The starting design was an antibody Fv directed at uL22, a protein of the bacterial large ribosomal subunit.

Target: METVSKAIIKYVRISPRKARLVADMVRGMEVFTAVQILRNTNKKGARIVEKAILSAAANARNKESNLDVDNLIISKIFVDVGPTKVWKRFRAGTMGRVFRFRRHHAHLSVFLSKT

Starting design: VH: QVQLVQSGAEVKKPGSSVKVSCKASGGNINLFGISWVRQAPGQGLEWMGWILPILDLENYAQKFQGRVIITADESSNTAYMELNSLKSEDTAVYYCAKMGPVVKFSPDDDDNDALDIWGQGTMVTVSS VL: DIVLTQTPLSLPVSLGDQASISCRSSQSVLDSNGDNNLHWYLQKPGQSPKLLIYKASNRYSGVPDRFSGSGSGTDFTLKISRVEAEDLGVYFCSQYDDDDEYTFGAGTKLELK

Modelled complex:
Amino acid sequence: METVSKAIIKYVRISPRKARLVADMVRGMEVFTAVQILRNTNKKGARIVEKAILSAAANARNKESNLDVDNLIISKIFVDVGPTKVWKRFRAGTMGRVFRFRRHHAHLSVFLSKT
Amino acid sequence: QVQLVQSGAEVKKPGSSVKVSCKASGGNINLFGISWVRQAPGQGLEWMGWILPILDLENYAQKFQGRVIITADESSNTAYMELNSLKSEDTAVYYCAKMGPVVKFSPDDDDNDALDIWGQGTMVTVSS
Amino acid sequence: DIVLTQTPLSLPVSLGDQASISCRSSQSVLDSNGDNNLHWYLQKPGQSPKLLIYKASNRYSGVPDRFSGSGSGTDFTLKISRVEAEDLGVYFCSQYDDDDEYTFGAGTKLELK
């Protein structure tokens, strides 16, 4: 399979585990089928994965204006943890422990390919 | 080459509200975020908040929490900043500024959080 | 709550001088990728700010090579090797912190003696 386009959405505020569950639902599907499934899935992650797929499809259309993007295959879809500051805010913990307070952002990547 | 064009200057009375628009051209606002920054006469830059339209996500500086509402209209490619309960201290130039990409199409695309493109600014004067 | 402290607040120069502006952060701006997320802007009189340097040392497109940025962690410097009339104005450092907020230094006014 030849990759036609990609989209990476930064700053996704959903746990990587929850996002990966939705990503796993659509891996290997055609864009049309995947978008229909995601639109009928009542999960916050489904809206974000749908938007990532549509962004990658729009990118594919920009590269090849006559391409039937609905028949492209979701050949790769994965979630990474985005960068964090080396120093994190500390707050007082119980029993003299220091809790590290972190904010995590997920990055969602989608690749569309021709069969 | 994204460009940001803001609405015109406004004169307001204390207690009223203002809504400033920021129209993007040369790029889709779903691909990046918009920050709002103000500058009172003779003063420095003060960040107010941002919106990431594709994620339907906003964040506000604590000072403005509860008084500022930042929105985006994808169909018009326009962001808005509404500041309520205006005081004379709110007299300032209000800027919108483009954040780095929220949606990337290549790992090699520039990936930073700098405010790289700024609107021309909107003077808001609050006086009785 | 990151505070950016710029020094000096005013920097009188003659054209052709080298200029150096400091920005000190109350907390490190280094992220887990090894990037220093500290940026520099120039605001000329009557204009919007314009990005000069991003991630401590990278010149933005169209910025002359007489501008250079350096530093890491908490201490950052913007240098202008030979000041030109078009470089006059107010320089701001800025960062984006873990609370997803931007902060700005108070500014350094570069002006003729």

All structures and binding effects described here were computed, not measured. HC and LC mark the antibody's heavy and light chains, residues without either label belong to the target, and numbering is sequential along each chain.

HC CDR-H3 lay along the target's I8–K10 stretch, pairing backbone to backbone, while HC CDR-H2 covered Y11–R13 and the helical residues I48 and K51. The LC loops mainly held the P83–K88 loop. Each new design was compared with the baseline, the best design up to that point.

## Design 1

HC F105L with LC V29Q/D99E/D100Y greatly reduced predicted binding. HC F105 had rested against A7, S55 and N59, and LC D100 had formed a salt bridge with R13. Losing the ring or the charge may have mattered, but the variant could not be placed reliably.

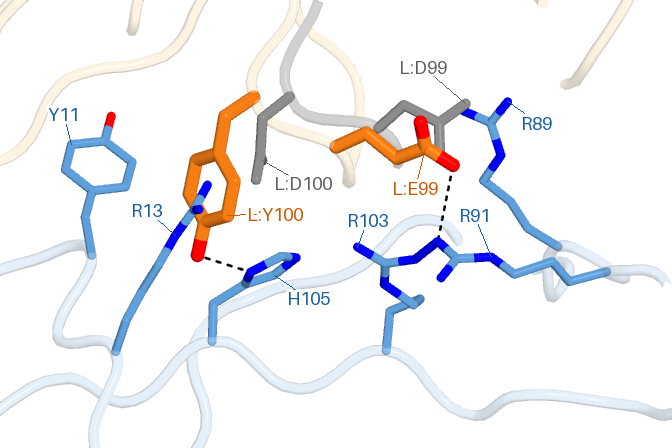
LC D99E/D100Y near target R13, R103 and H105, with old side chains gray, new ones orange and target residues blue. Throughout, dashed lines are the polar contacts of just the one model drawn; the description keeps to bonds found in a majority of the models.

## Design 2

The predicted effect of HC V102Y with LC D98Y was strongly negative. HC V102 had sat against Y11, and LC D98 had paired with K88. The tyrosines may have been too bulky, though no dependable pose emerged to show this.

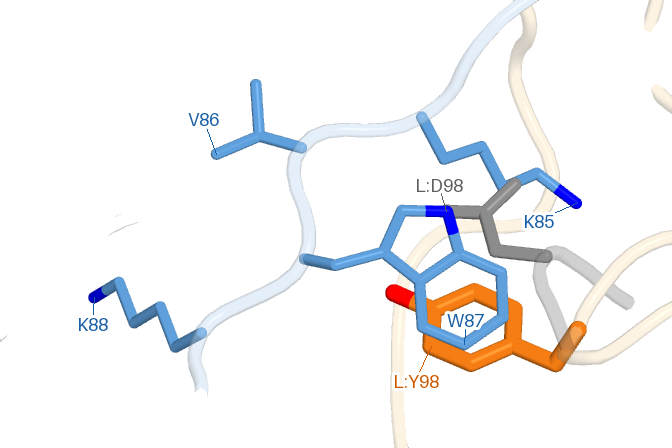
LC D98Y beside target K85–K88.

## Design 3

HC S106W with LC S32F/D100T sharply reduced predicted binding. LC S32 had hydrogen-bonded to the T84 backbone, and threonine could not replace the charge LC D100 offered R13. The new complex was too uncertain to identify a cause.

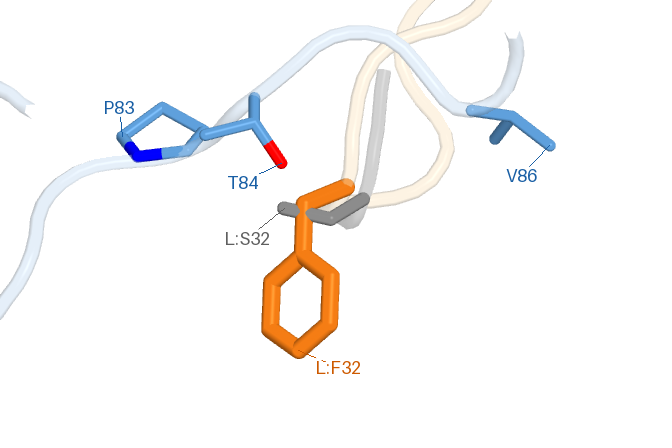
LC S32F, overlaid on the baseline pose, near target P83, T84 and V86.

## Design 4

With LC L30V/D100E, predicted binding was essentially unchanged. The longer glutamate paired with R103 as well as R13, but the hydrogen bond to H105 disappeared and LC V30 only grazed V86. Gains and losses may have cancelled, and the starting design remained the baseline.

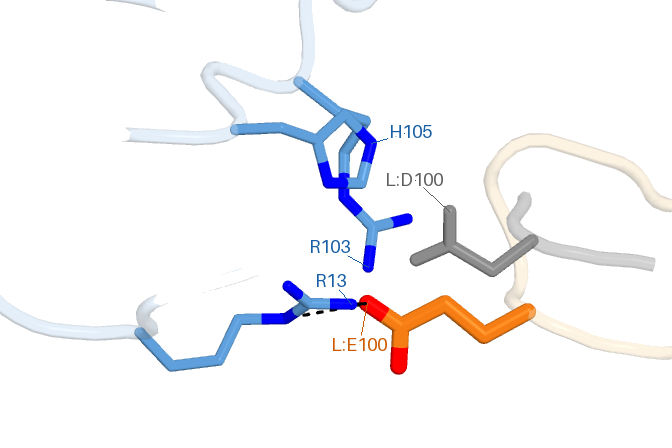
LC D100E among target R13, R103 and H105.

## Design 5

Combining HC L52A/V102E with LC Y96T/D99H had a large negative predicted effect. HC L52 and HC V102 had both contacted Y11, so shortening one and charging the other plausibly stripped nonpolar cover from that ring. No trustworthy structure was available to confirm it.

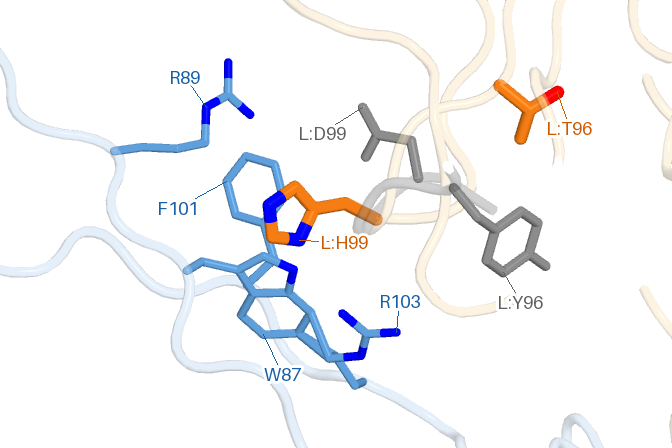
LC Y96T/D99H with target W87, R89, F101 and R103.

## Design 6

HC P107D with LC Y96F improved predicted binding and became the baseline. The proline had only brushed K6 and I8, whereas the aspartate formed a salt bridge with K6. LC F96 kept its backbone hydrogen bond to K85 and gained contact with Y11. Either charge pairing or aromatic packing could have contributed.

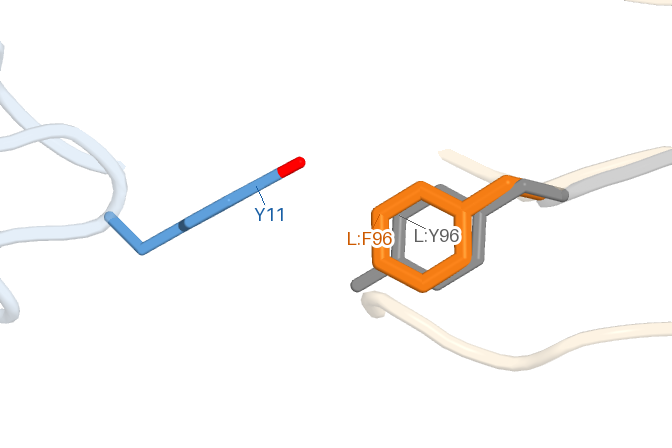
LC Y96F beside target Y11.

## Design 7

For HC L57Q/F105W with LC N37S/D100E, the predicted effect was positive, and all four changes were carried forward. HC Q57 stayed against R13 and added hydrogen bonds to the Y11 and R13 backbone, which a leucine side chain cannot make. HC W105 spread its larger ring along the helix to A58 and N62 and hydrogen-bonded to S55.

LC E100 formed a salt bridge with R13, which the aspartate had scarcely reached in the previous baseline, while LC S37 only skimmed K85. The gain could not be assigned to any single change.

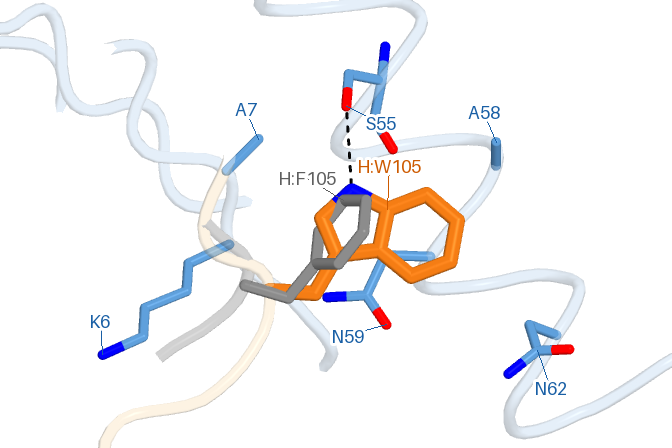
HC F105W with target A7, S55, A58, N59 and N62.

## Design 8

HC D111Q with LC L30V/D31M reduced predicted binding. Neutral HC Q111 lost the salt bridge to K10, although HC D110 picked one up. LC V30 preserved the V86 contacts and LC M31 added T84, so the removed charge was a plausible but unproven cause.

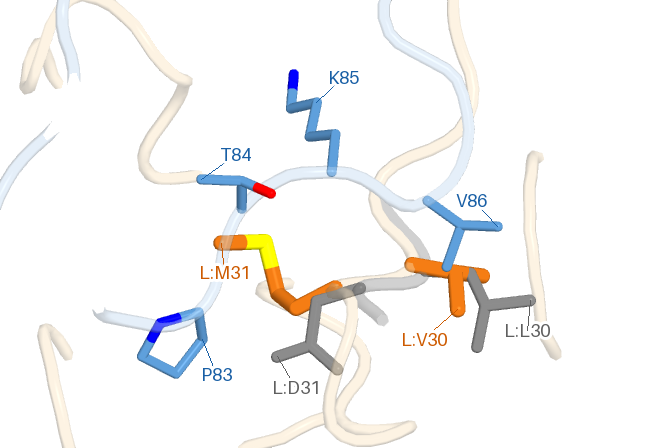
LC L30V/D31M along target P83–V86.

## Design 9

With HC K104L and LC D98T/D99G, predicted binding improved, giving a new baseline. HC L104 retained the backbone pairing with I8 and added side-chain packing, a natural match between nonpolar residues. LC T98 stayed against T84 and K85 without the aspartate's salt bridge to K85, and LC G99 made little contact. Elsewhere, the HC E58 backbone gained a hydrogen bond to R13, which may also have helped.

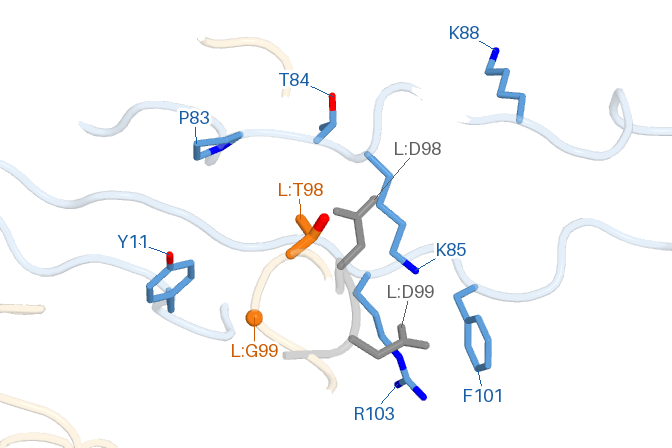
LC D98T/D99G near target Y11, T84, K85 and K88.

## Design 10

The predicted effect of HC L55F with LC S28T was negative. Phenylalanine met the same I9, V12, I48 and K51 patch as leucine, and LC position 28 stayed off the target. These contacts did not explain the result, though lost packing at I8, P83 and W87 suggested a poorer fit elsewhere.

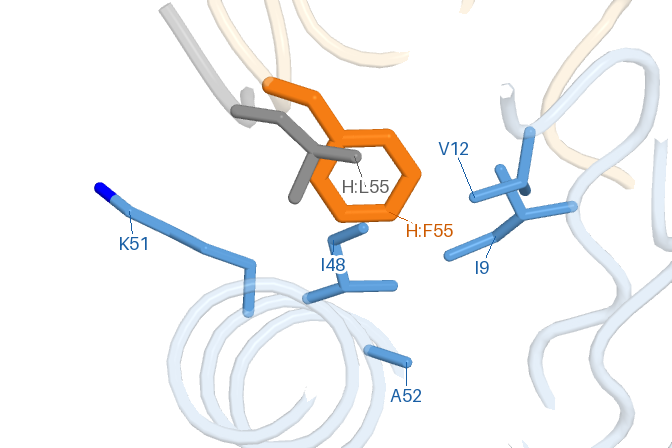
HC L55F among target I9, V12, I48 and K51.

## Design 11

HC D111E with LC S28I/T98E left predicted binding about the same, so the baseline stood. HC E111 largely withdrew from K10, LC E98 traded T84 and K85 for Y11, and LC I28 made no lasting contact. The K10 salt bridge from HC position 111 thus appeared dispensable, at least in this combination.

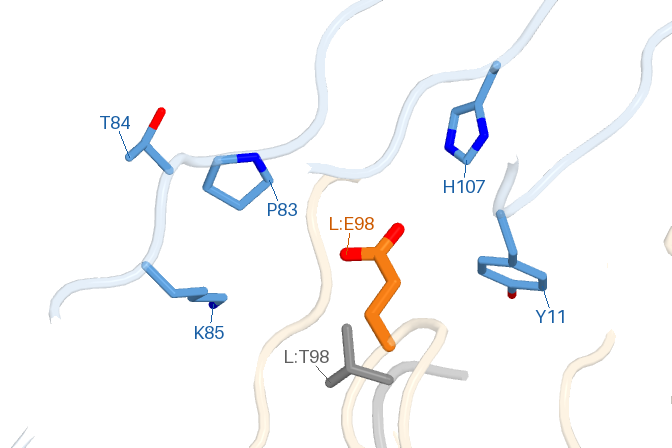
LC T98E with target Y11, T84 and K85.

## Design 12

LC S28Y/T98L reduced predicted binding. LC Y28 found no stable partner, and LC L98 touched P83 instead of T84 and K85. The antibody shifted, losing the HC W50 contact with Y11 and the HC E58 bond to R13. New CDR-H2 contacts apparently did not compensate.

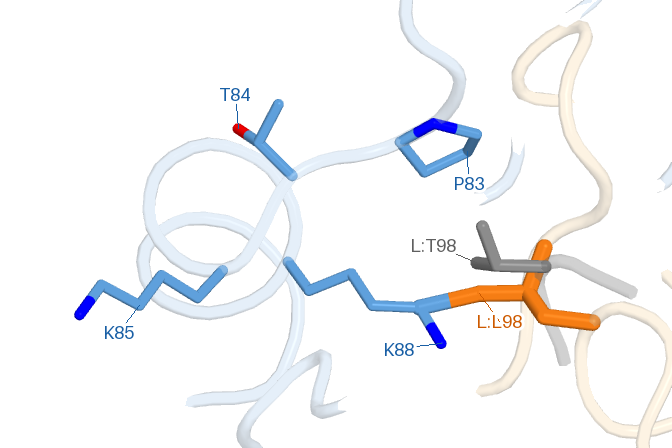
LC T98L near target P83, T84 and K85.

## Design 13

HC I54L/W105F with LC F96K/T98D had a strongly negative predicted effect. Returning to HC F105 gave up A58, N62 and the hydrogen bonds to S55 and N59. LC K96 lost Y11 and put a positive charge near K85. These losses probably outweighed the hydrogen bonds gained by HC L54 and LC D98.

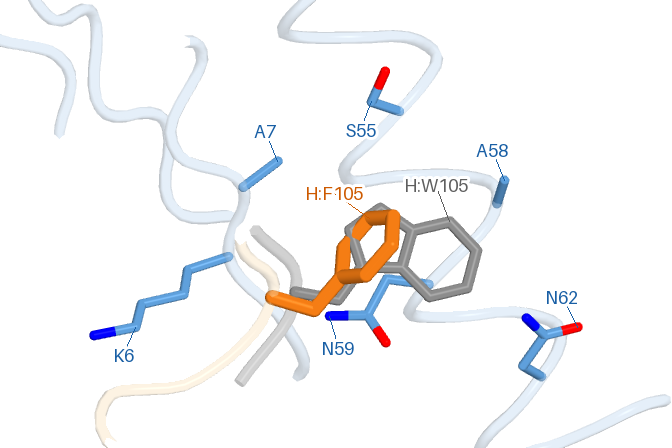
HC W105F with target A7, S55, A58, N59 and N62.

## Design 14

After HC L52V/Q57L, predicted binding was greatly reduced. HC L57 still lay against R13 but could not hydrogen-bond to the Y11 and R13 backbone. HC L52 had made only marginal contacts, which valine lost. Removing the glutamine seemed the likelier cause, although it was not tested alone.

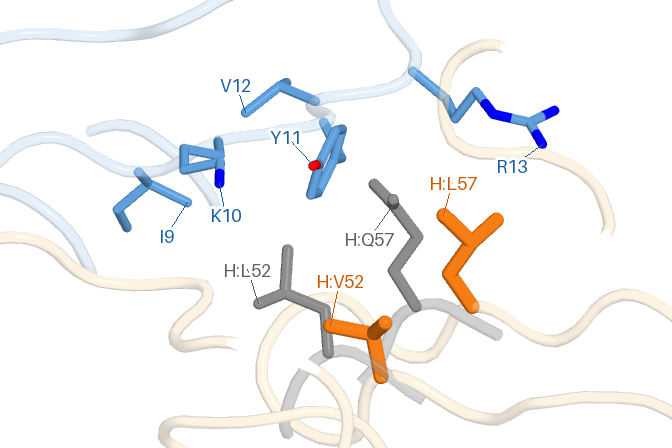
HC L52V/Q57L along target I9–R13.

## Design 15

HC L55E/N59A/S106W severely reduced predicted binding and left the pose unresolved. Glutamate put a charge where leucine had nestled among I9, V12 and I48, and alanine removed the side chain hydrogen-bonded to R13. Either could have been costly, as could tryptophan's bulk where serine had merely grazed K6.

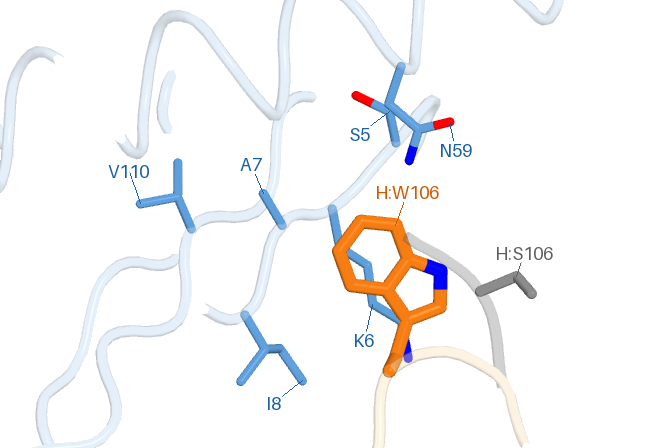
HC S106W, overlaid on the baseline pose, near target K6, A7, I8 and N59.

## Design 16

The predicted effect of HC L55V/L104T was large and negative. The shorter HC V55 reached only I48, and HC T104 kept the backbone bond to I8 but lost the packing. HC W105 also slipped from A58 and N62, suggesting that the smaller side chains loosened the surrounding interface.

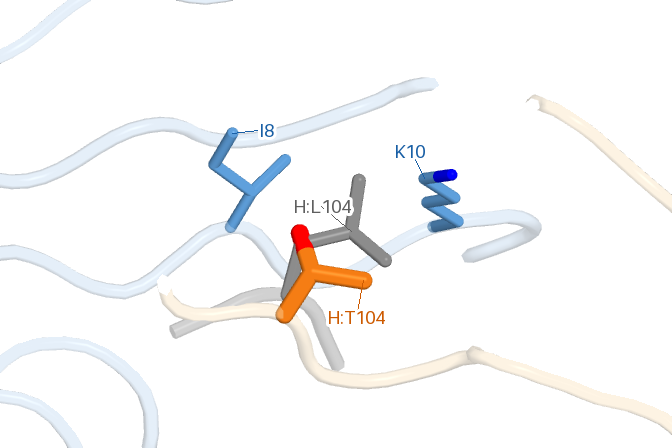
HC L104T beside target I8 and K10.

## The resulting design

Design 9 was the best overall, with predicted binding greatly improved over the start and a confidently modelled interface. It carried HC L57Q/K104L/F105W/P107D and LC N37S/Y96F/D98T/D99G/D100E.

Final sequence: VH: QVQLVQSGAEVKKPGSSVKVSCKASGGNINLFGISWVRQAPGQGLEWMGWILPILDQENYAQKFQGRVIITADESSNTAYMELNSLKSEDTAVYYCAKMGPVVLWSDDDDDNDALDIWGQGTMVTVSS VL: DIVLTQTPLSLPVSLGDQASISCRSSQSVLDSNGDNSLHWYLQKPGQSPKLLIYKASNRYSGVPDRFSGSGSGTDFTLKISRVEAEDLGVYFCSQFDTGEEYTFGAGTKLELK

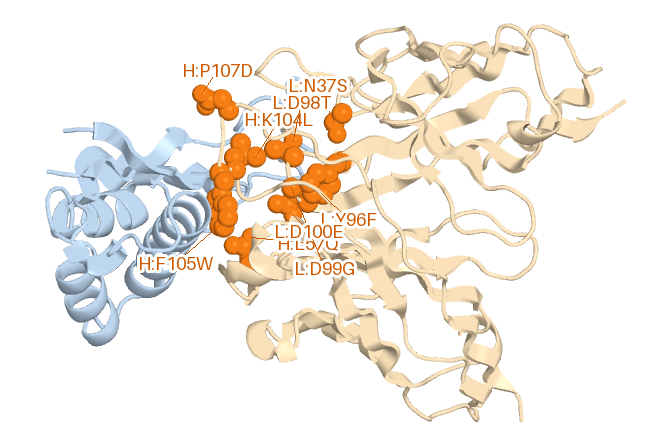
The whole final complex, with the target pale blue, the antibody pale orange and side chains that differ from the start as orange spheres.

## What the predictions favored

Along the target's K6–K10 stretch, the predictions favored backbone pairing through HC V102 and HC L104, with leucine against I8 and an acid at HC 107 facing K6. Tryptophan at HC 105 supplied both a broad ring and hydrogen bonding for the S55–N62 helix. In CDR-H2, leucine at HC 55 suited the nonpolar I9, V12 and I48 patch, while glutamine at HC 57 bonded to the loop backbone at Y11 and R13.

In the light chain, the favored arrangement had LC F96 joining HC W50 and HC V102 around Y11, with small polar residues at LC 32 and LC 98 against T84 and K85. An acid at LC 100 lay near the basic R13 and R103, though its contacts varied.

Because changes always came in groups, these preferences remained inferences. The predictions argued against larger, smaller or charged replacements for HC L55, removing the amide at HC 57, shrinking HC 105, or replacing HC V102. They also disfavored designs with tryptophan at HC 106, a bulky hydrophobic residue at LC 32 or LC 98, no aromatic ring at LC 96, or no acid at LC 100.